# Shaping a minibinder against a MaoC-like domain-containing protein

A proline sat in a surface loop of our target, a bacterial MaoC-like domain-containing protein, and the side chains of a 76-residue minibinder gathered around it. Every structure and binding outcome here came from computation rather than experiment.

The target sequence: MSGDAITQAAGSAPGNAYYFDELKVGQVAQYVREVTDADIKAFAEVSGDHNPVHLDEAFAAEHTPFGGCIAHGLLSASYISTVVGTILPGPGSIYINQSLKFRAPVRVGDVVTTEAEVMELIEKRGFVQFATRCLVNGKVVLEGEATLMPPKR

The starting binder: SKNLANNQKKAAEIKEIYEDMGVEDEMIAALIEEVIQKLENGDDRKKVIKRLENIAKVSPEKDRPYVEKMVEVAKQ

The two are predicted to dock like this:
């Protein structure tokens, strides 16, 4: 028995591409990243999303059910793009569609493990469908599906 | 400490209410579980009360009476 998982940490170089005929159902890749205050501020700046639930501890504590600041849900979702765009299928992959469900907050200091698993290979179109998820301390905080077109030879 | 022991007793009562809830909304469940942990670990009860009140406001109608009961337990 072997695990097919490929795991990369923040700062790793992109892996080699997988072409459609190199993919198999059940193949898994992961990306691991600790969320920092700097990450949240950078995401707010580049996205324009300055919602105080992410940036103002007093506001978040007083006015939200979170009791303190949380990371943008889309910051965690962006790690799925890291997995599929740099690891599996990797460079040259094109996003077709994606769904997301946010199941728990992510906070500064959380180590987010993002995972994509090949669920279906759609030969007619050359598409791969993934089950996707982000986990913190072994619990799912974000889950969904993603469909991509692997790179062409 | 006496405050820690009281908080742990309140957390146990809140956990019983949570178990009866059968909550289906995963975010609401995650938030309540965090509150229980914070209370077990001795967090300030005023902060816990405020947080539960805010959770009640965003809870689905069927769940809200349970969260309001948790607020009342935390206030005692």
């Amino acid at each position: 028995m072997s695990g097919d998982a490929i795991t990369q940490a923040a700062g790793s170089a992109p892996g080699n591409a997988y072409y459609f005929d190199e993919l198999k159902v059940g193949q898994v890749a992961q990306y691991v990243r600790e969320v920092t205050d700097a990450d949240i501020k950078a995401f707010a700046e580049v996205s324009g999303d300055h919602n105080p639930v992410h940036l103002d501890e007093a506001f978040a504590a007083e006015h939200t059910p979170f009791g303190g600041c949380i990371a943008h849900g889309l910051l965690s979702a962006s790690y799925i793009s890291t997995v599929v765009g740099t690891i599996l299928p990797g460079p040259g992959s094109i996003y077709i569609n994606q769904s997301l469900k946010f199941r728990a907050p992510v906070r500064v200091g959380d180590v987010v493990t993002t995972e994509a698993e090949v669920m279906e290979l759609i030969e007619k179109r050359g598409f791969v469908q993934f089950a996707t998820r982000c986990l913190v301390n072994g619990k799912v905080v974000l889950e969904g599906e993603a469909t991509l077109m692997p790179p062409k030879r | 400490s006496k405050n820690l022991a009281n908080n742990q007793k309140k957390a146990a009562e809140i956990k019983e209410i949570y178990e009866d809830m059968g909550v289906e909304d995963e975010m609401i469940a995650a938030l309540i579980e965090e509150v229980i942990q914070k209370l077990e670990n001795g967090d300030d009860r005023k902060k816990v009360i405020k947080r539960l009140e805010n959770i009640a406001k965003v809870s689905p109608e069927k769940d809200r009476p349970y969260v309001e009961k948790m607020v009342e337990v935390a206030k005692q």

That proline was target P65, surrounded by L31 from the binder's helix 2 and N54, I55 and V58 from its helix 3. Helix 2 also lay along target F102 to P105, amid several positively charged target side chains. A script chose the mutations, and each mutant was compared with the best design so far, which I will call the parent sequence. Mutations always refer to the binder.

## 1. R51Y, N54L and V58W

Following R51Y, N54L and V58W, predicted binding was greatly reduced. On helix 3, R51 and N54 had hydrogen-bonded to the backbone of the target's proline loop, while V58 touched target P65. The mutant had no reliable placement. Lost hydrogen bonds and added bulk were both plausible causes.

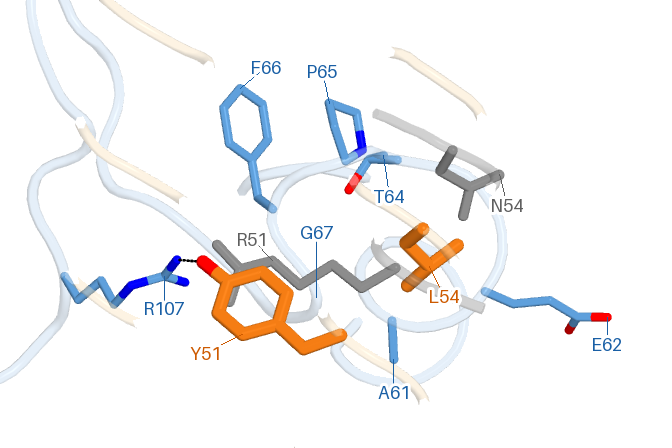
R51Y and N54L near target T64, P65 and F66, with old side chains gray, new ones orange and target residues blue. Only one of the repeated predictions is pictured each time, with dashes for its possible hydrogen bonds; the description keeps to bonds found in a majority of the models.

## 2. E26M and N54Y

For E26M with N54Y, the computed call was much weaker binding than the parent sequence. E26, on helix 2, had formed salt bridges with target K101 and R103, and binder N54 had bonded to the backbone of target E62 and T64. No dependable complex emerged. Tyrosine may have been too large for the asparagine's place, although neither mutation was tested alone.

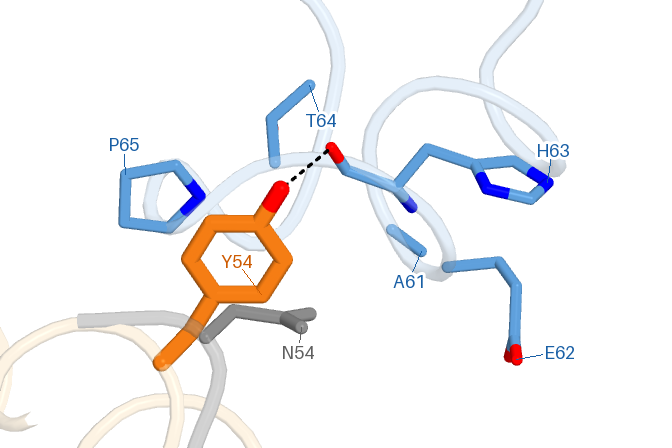
N54Y beside target residues A61 through P65.

## 3. A12E, V48F and K50R

Together, A12E, V48F and K50R were predicted to be highly detrimental to binding. Only K50, on helix 3, had steadily contacted the target, pairing with its E62, and arginine kept that charge. The contacts therefore did not explain why the binder's position became uncertain.

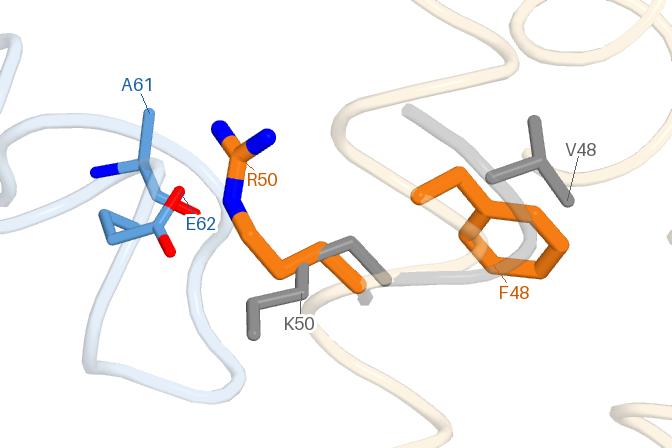
K50R and V48F laid onto the earlier design's pose, with target A61 and E62.

## 4. L31V, K50R and I55E

After L31V, K50R and I55E, modelled binding fell sharply. Binder L31 had rested against target P65, F66 and P105, and binder I55 against that same P65. Shortening one and charging the other probably spoiled this nonpolar patch, but there was no trustworthy structure to check, and K50R might have contributed.

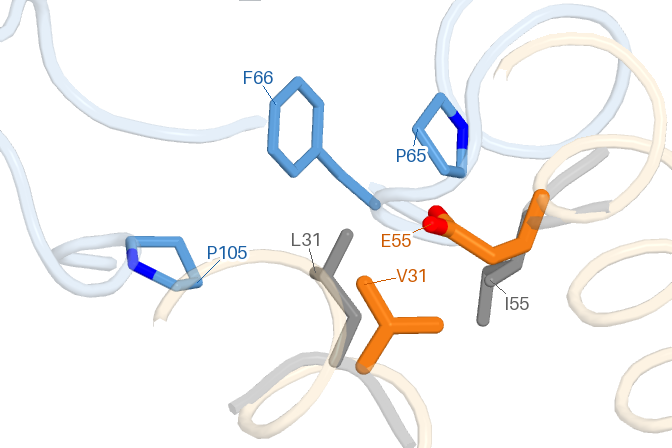
L31V and I55E overlaid on the earlier design's pose, with target P65, F66 and P105.

## 5. A30G and L31R

The prediction for A30G with L31R was far weaker binding. Binder A30 had touched target A104, next to the patch covered by binder L31. The mutant found no convincing orientation. Glycine could have loosened helix 2, while arginine would have brought a charge against nonpolar rings.

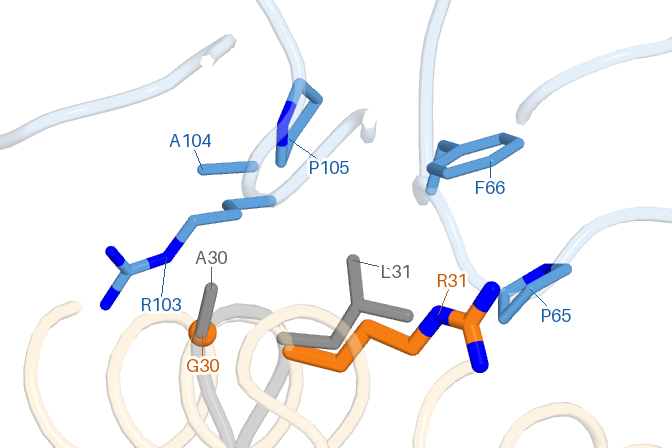
L31R and A30G laid onto the earlier design's pose, near target P65, F66, A104 and P105.

## 6. A30S and K69R

A30S with K69R was likely beneficial for binding, by the computation, and both were carried forward. Serine kept the contact with target A104 and added hydrogen bonds to target K139 and the backbone of target R103. Position 69, on helix 4, made no lasting contact either way. The small hydroxyl looked like the more direct contributor, though no mutant isolated it.

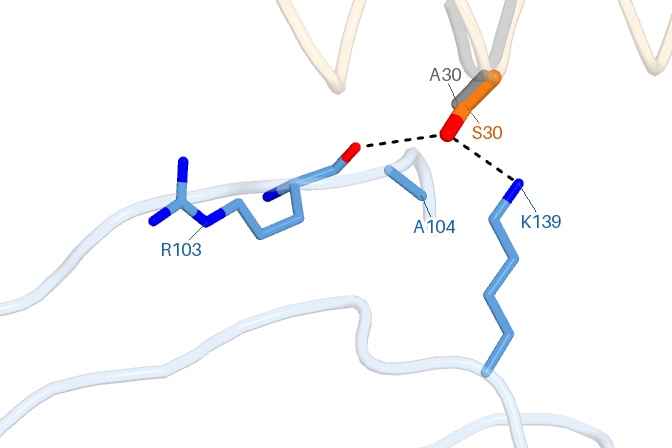
A30S among target R103, A104 and K139.

## 7. E33Q

Following E33Q, predicted binding was reduced. In the new parent sequence, this helix 2 glutamate formed a salt bridge with target K139. Glutamine offered a hydrogen bond instead, and binder S30 lost its bond to the target R103 backbone. With nothing gained elsewhere, those changes together may have accounted for the decline.

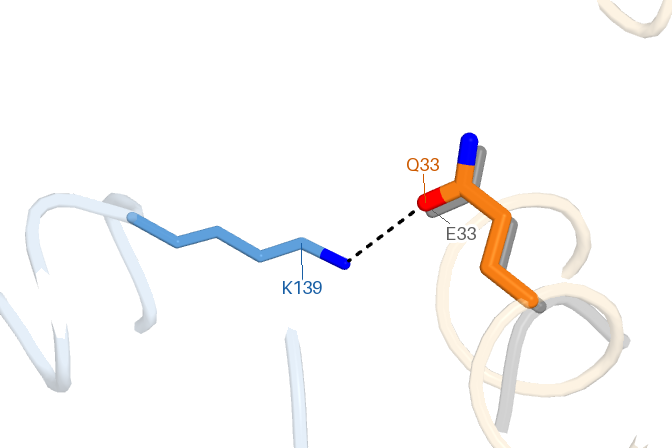
E33Q beside target K139.

## 8. K50P

For K50P, the computed verdict was weakened binding. The lysine had lain against target E62 and paired with its charge, whereas proline made no steady contact. Proline also lacks the backbone hydrogen that a helix uses, so it may have disturbed helix 3.

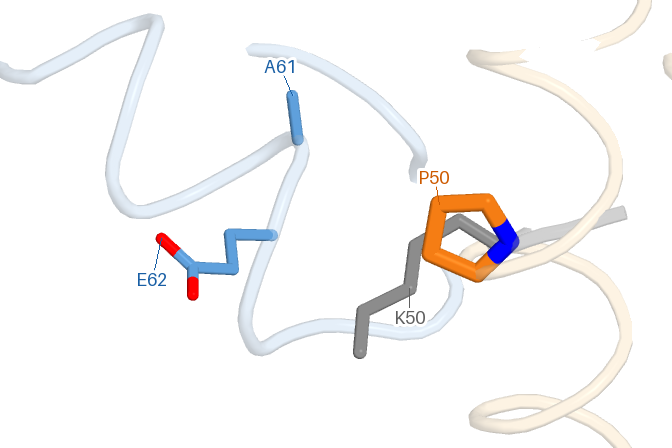
K50P near target A61 and E62.

## 9. E26D and E34N

E26D with E34N was predicted to be detrimental to binding. The aspartate kept its salt bridge to target R103, but the asparagine, further along helix 2, only grazed target R107, with which binder E34 had paired. Binder S30 also lost its backbone bond to target R103, and binder L31 lost target P105. The missing charge pair was a reasonable, unproven suspect.

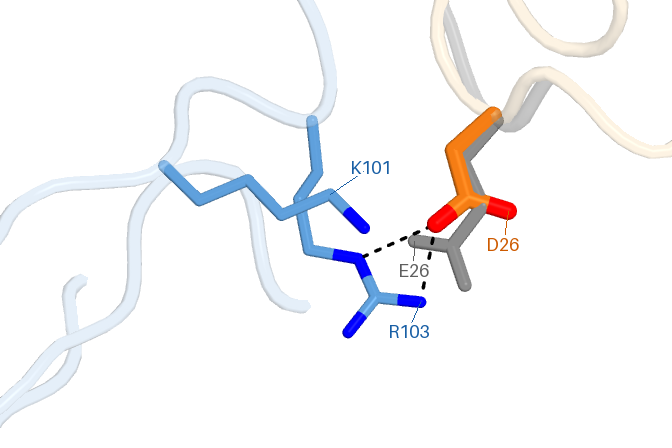
E26D with target K101 and R103.

## 10. E33D

After E33D, modelled binding was essentially unaltered. The shorter acid hardly reached target K139, and binder S30 lost its bond to target R103, but binder M27 gained a backbone-to-backbone hydrogen bond with that arginine. That gain, absent with glutamine, may have compensated, so the salt bridge did not appear indispensable. The parent sequence kept E33.

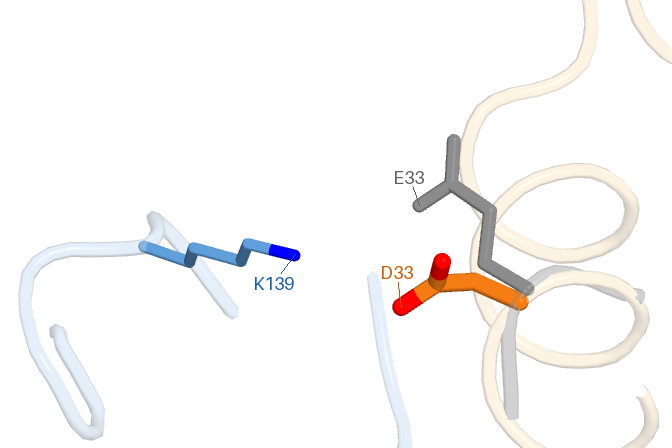
E33D beside target K139.

## 11. E26G, L31F and E34I

The computed call on E26G, L31F and E34I was greatly weakened binding. These helix 2 mutations removed the acids facing target R103 and R107 and enlarged the leucine nestled among target P65, F66 and P105. With no credible arrangement to inspect, lost charge, crowding and helix flexibility all remained possible causes.

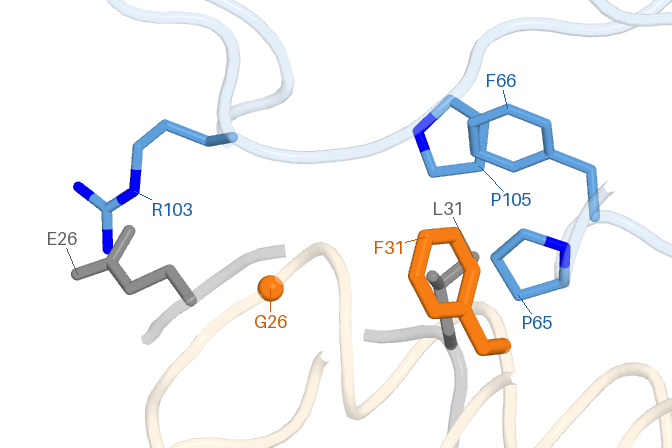
L31F and E26G with target P65, F66, R103 and P105.

## 12. L31K, E33K and K50V

L31K, E33K and K50V were expected to be severely detrimental to binding. They put a charge at the nonpolar patch, turned the partner of target K139 positive, and removed the partner of target E62. Any of these could have hurt, and the complex was too uncertain to tell them apart.

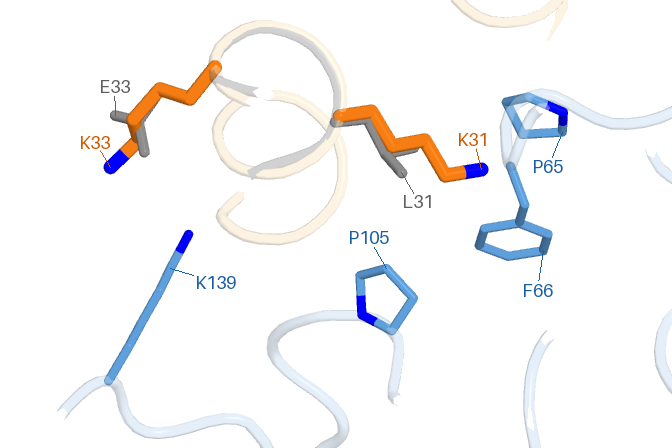
L31K and E33K overlaid on the earlier design's pose, with target P65, F66, P105 and K139.

## 13. E26Q, S30P and R51L

Following E26Q, S30P and R51L, predicted binding dropped steeply. Binder E26 and S30 had made polar contacts with target R103, and binder R51 with the backbone of target P65. The mutant could not be placed reliably. A proline within helix 2 may have compounded the loss of those polar groups.

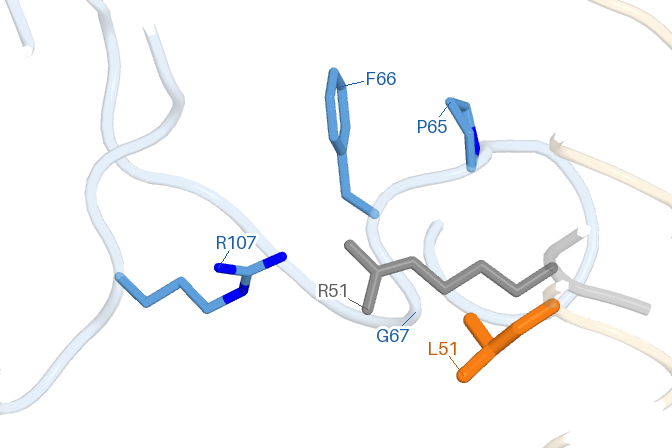
R51L near target P65, F66, G67 and R107.

## 14. V23A, E26A and V48I

For V23A, E26A and V48I, the prediction was improved binding, and all three entered the parent sequence. Binder A26 still leaned on target R103 without the salt bridge, and binder S30 lost its bond to that residue's backbone. Neither position 23, in a binder loop, nor position 48, on helix 3, steadily touched the target. The contacts left the gain unexplained, but the acid at 26 was evidently dispensable here.

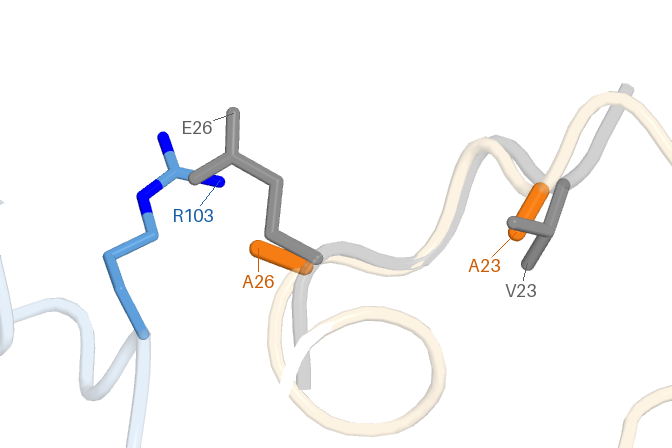
E26A and V23A with target R103.

## 15. R45L

R45L was computed to be about neutral for binding and was not kept. Neither side chain at this helix 3 position held a target contact. Binder S30 picked up a hydrogen bond to target K139, without apparent benefit.

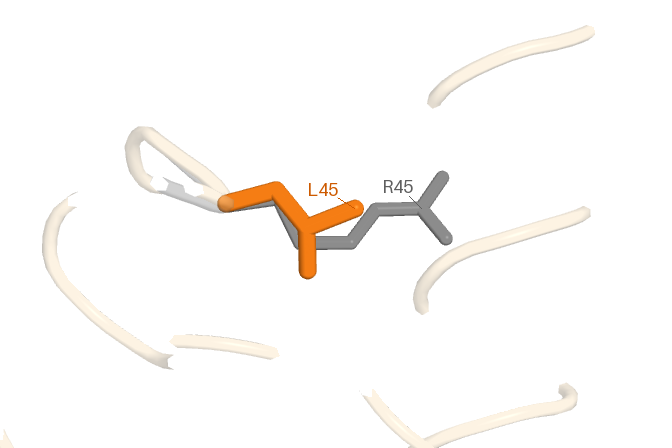
R45L, with no target residue near enough to draw.

## 16. E72A

After E72A, predicted binding was practically unchanged, and the parent sequence stood. This helix 4 position lay outside the interface before and after, which presumably made its charge unimportant.

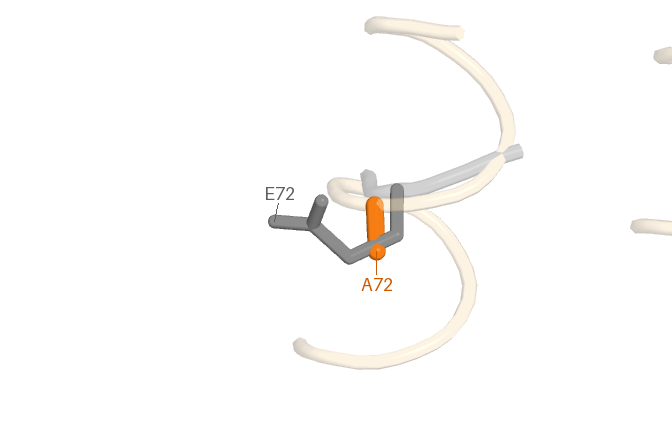
E72A, with no target residue within drawing range.

## 17. R51Q

The computed call for R51Q was improved binding, and it was carried forward. Arginine had bonded to the backbone of target P65 and rested on target F66 and G67, but its positive charge sat close to target R107. Glutamine preserved those loop contacts and added a hydrogen bond to the target F66 backbone. This mutation stood alone, so it earned the credit, probably by relieving repulsion while fitting an amide to the loop's backbone.

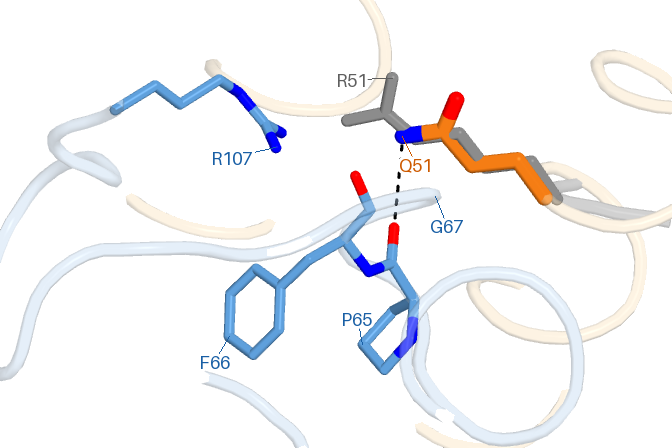
R51Q with target P65, F66, G67 and R107.

## 18. L31I and E34K

L31I with E34K was predicted to be strongly detrimental to binding. Isoleucine kept target P65 and F66 but lost P105, lysine gave up the salt bridge to target R107, and binder N54 slipped off target P65. Both charge reversal and altered branching plausibly contributed.

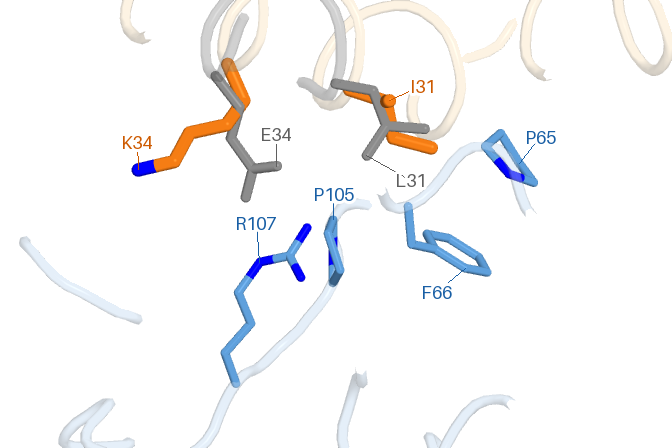
L31I and E34K with target P65, F66, P105 and R107.

## What this target wanted

The best design was mutant 17, which carried V23A, E26A, A30S, V48I, R51Q and K69R. Its predicted binding was far better than the starting binder's, and its interface was modelled with confidence.

Its sequence: SKNLANNQKKAAEIKEIYEDMGAEDAMIASLIEEVIQKLENGDDRKKIIKQLENIAKVSPEKDRPYVERMVEVAKQ

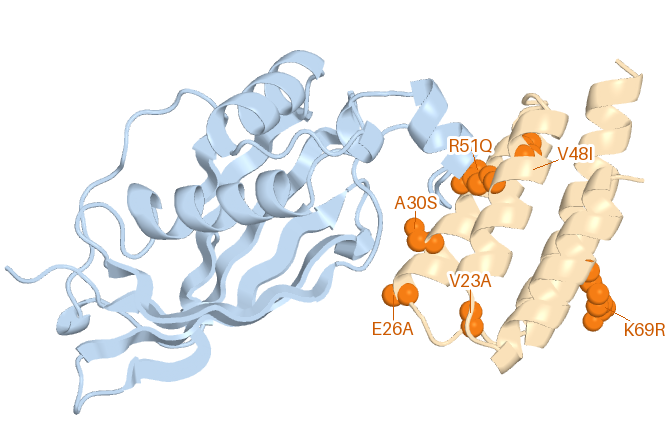
The whole final complex, with the target pale blue, the binder pale orange and side chains that differ from the start as orange spheres.

The predictions favored a nonpolar center, with binder M27, L31, I55 and V58 covering target P65, F66 and the stretch from F102 to P105. Every mutant that replaced L31 fared far worse, though each carried other mutations too. Beside that center, they favored neutral amides, binder Q51 and N54, to hydrogen-bond with the backbone of the proline loop, and small side chains, binder A26 and S30, against target R103 and A104.

At the rim, the favored design paired binder E34 with target R107, binder K50 with target E62, and binder E33 with target K139, although aspartate was tolerated at 33. The predictions argued against charge or extra bulk in the center, proline in the contacting helices, and positive side chains near target R107.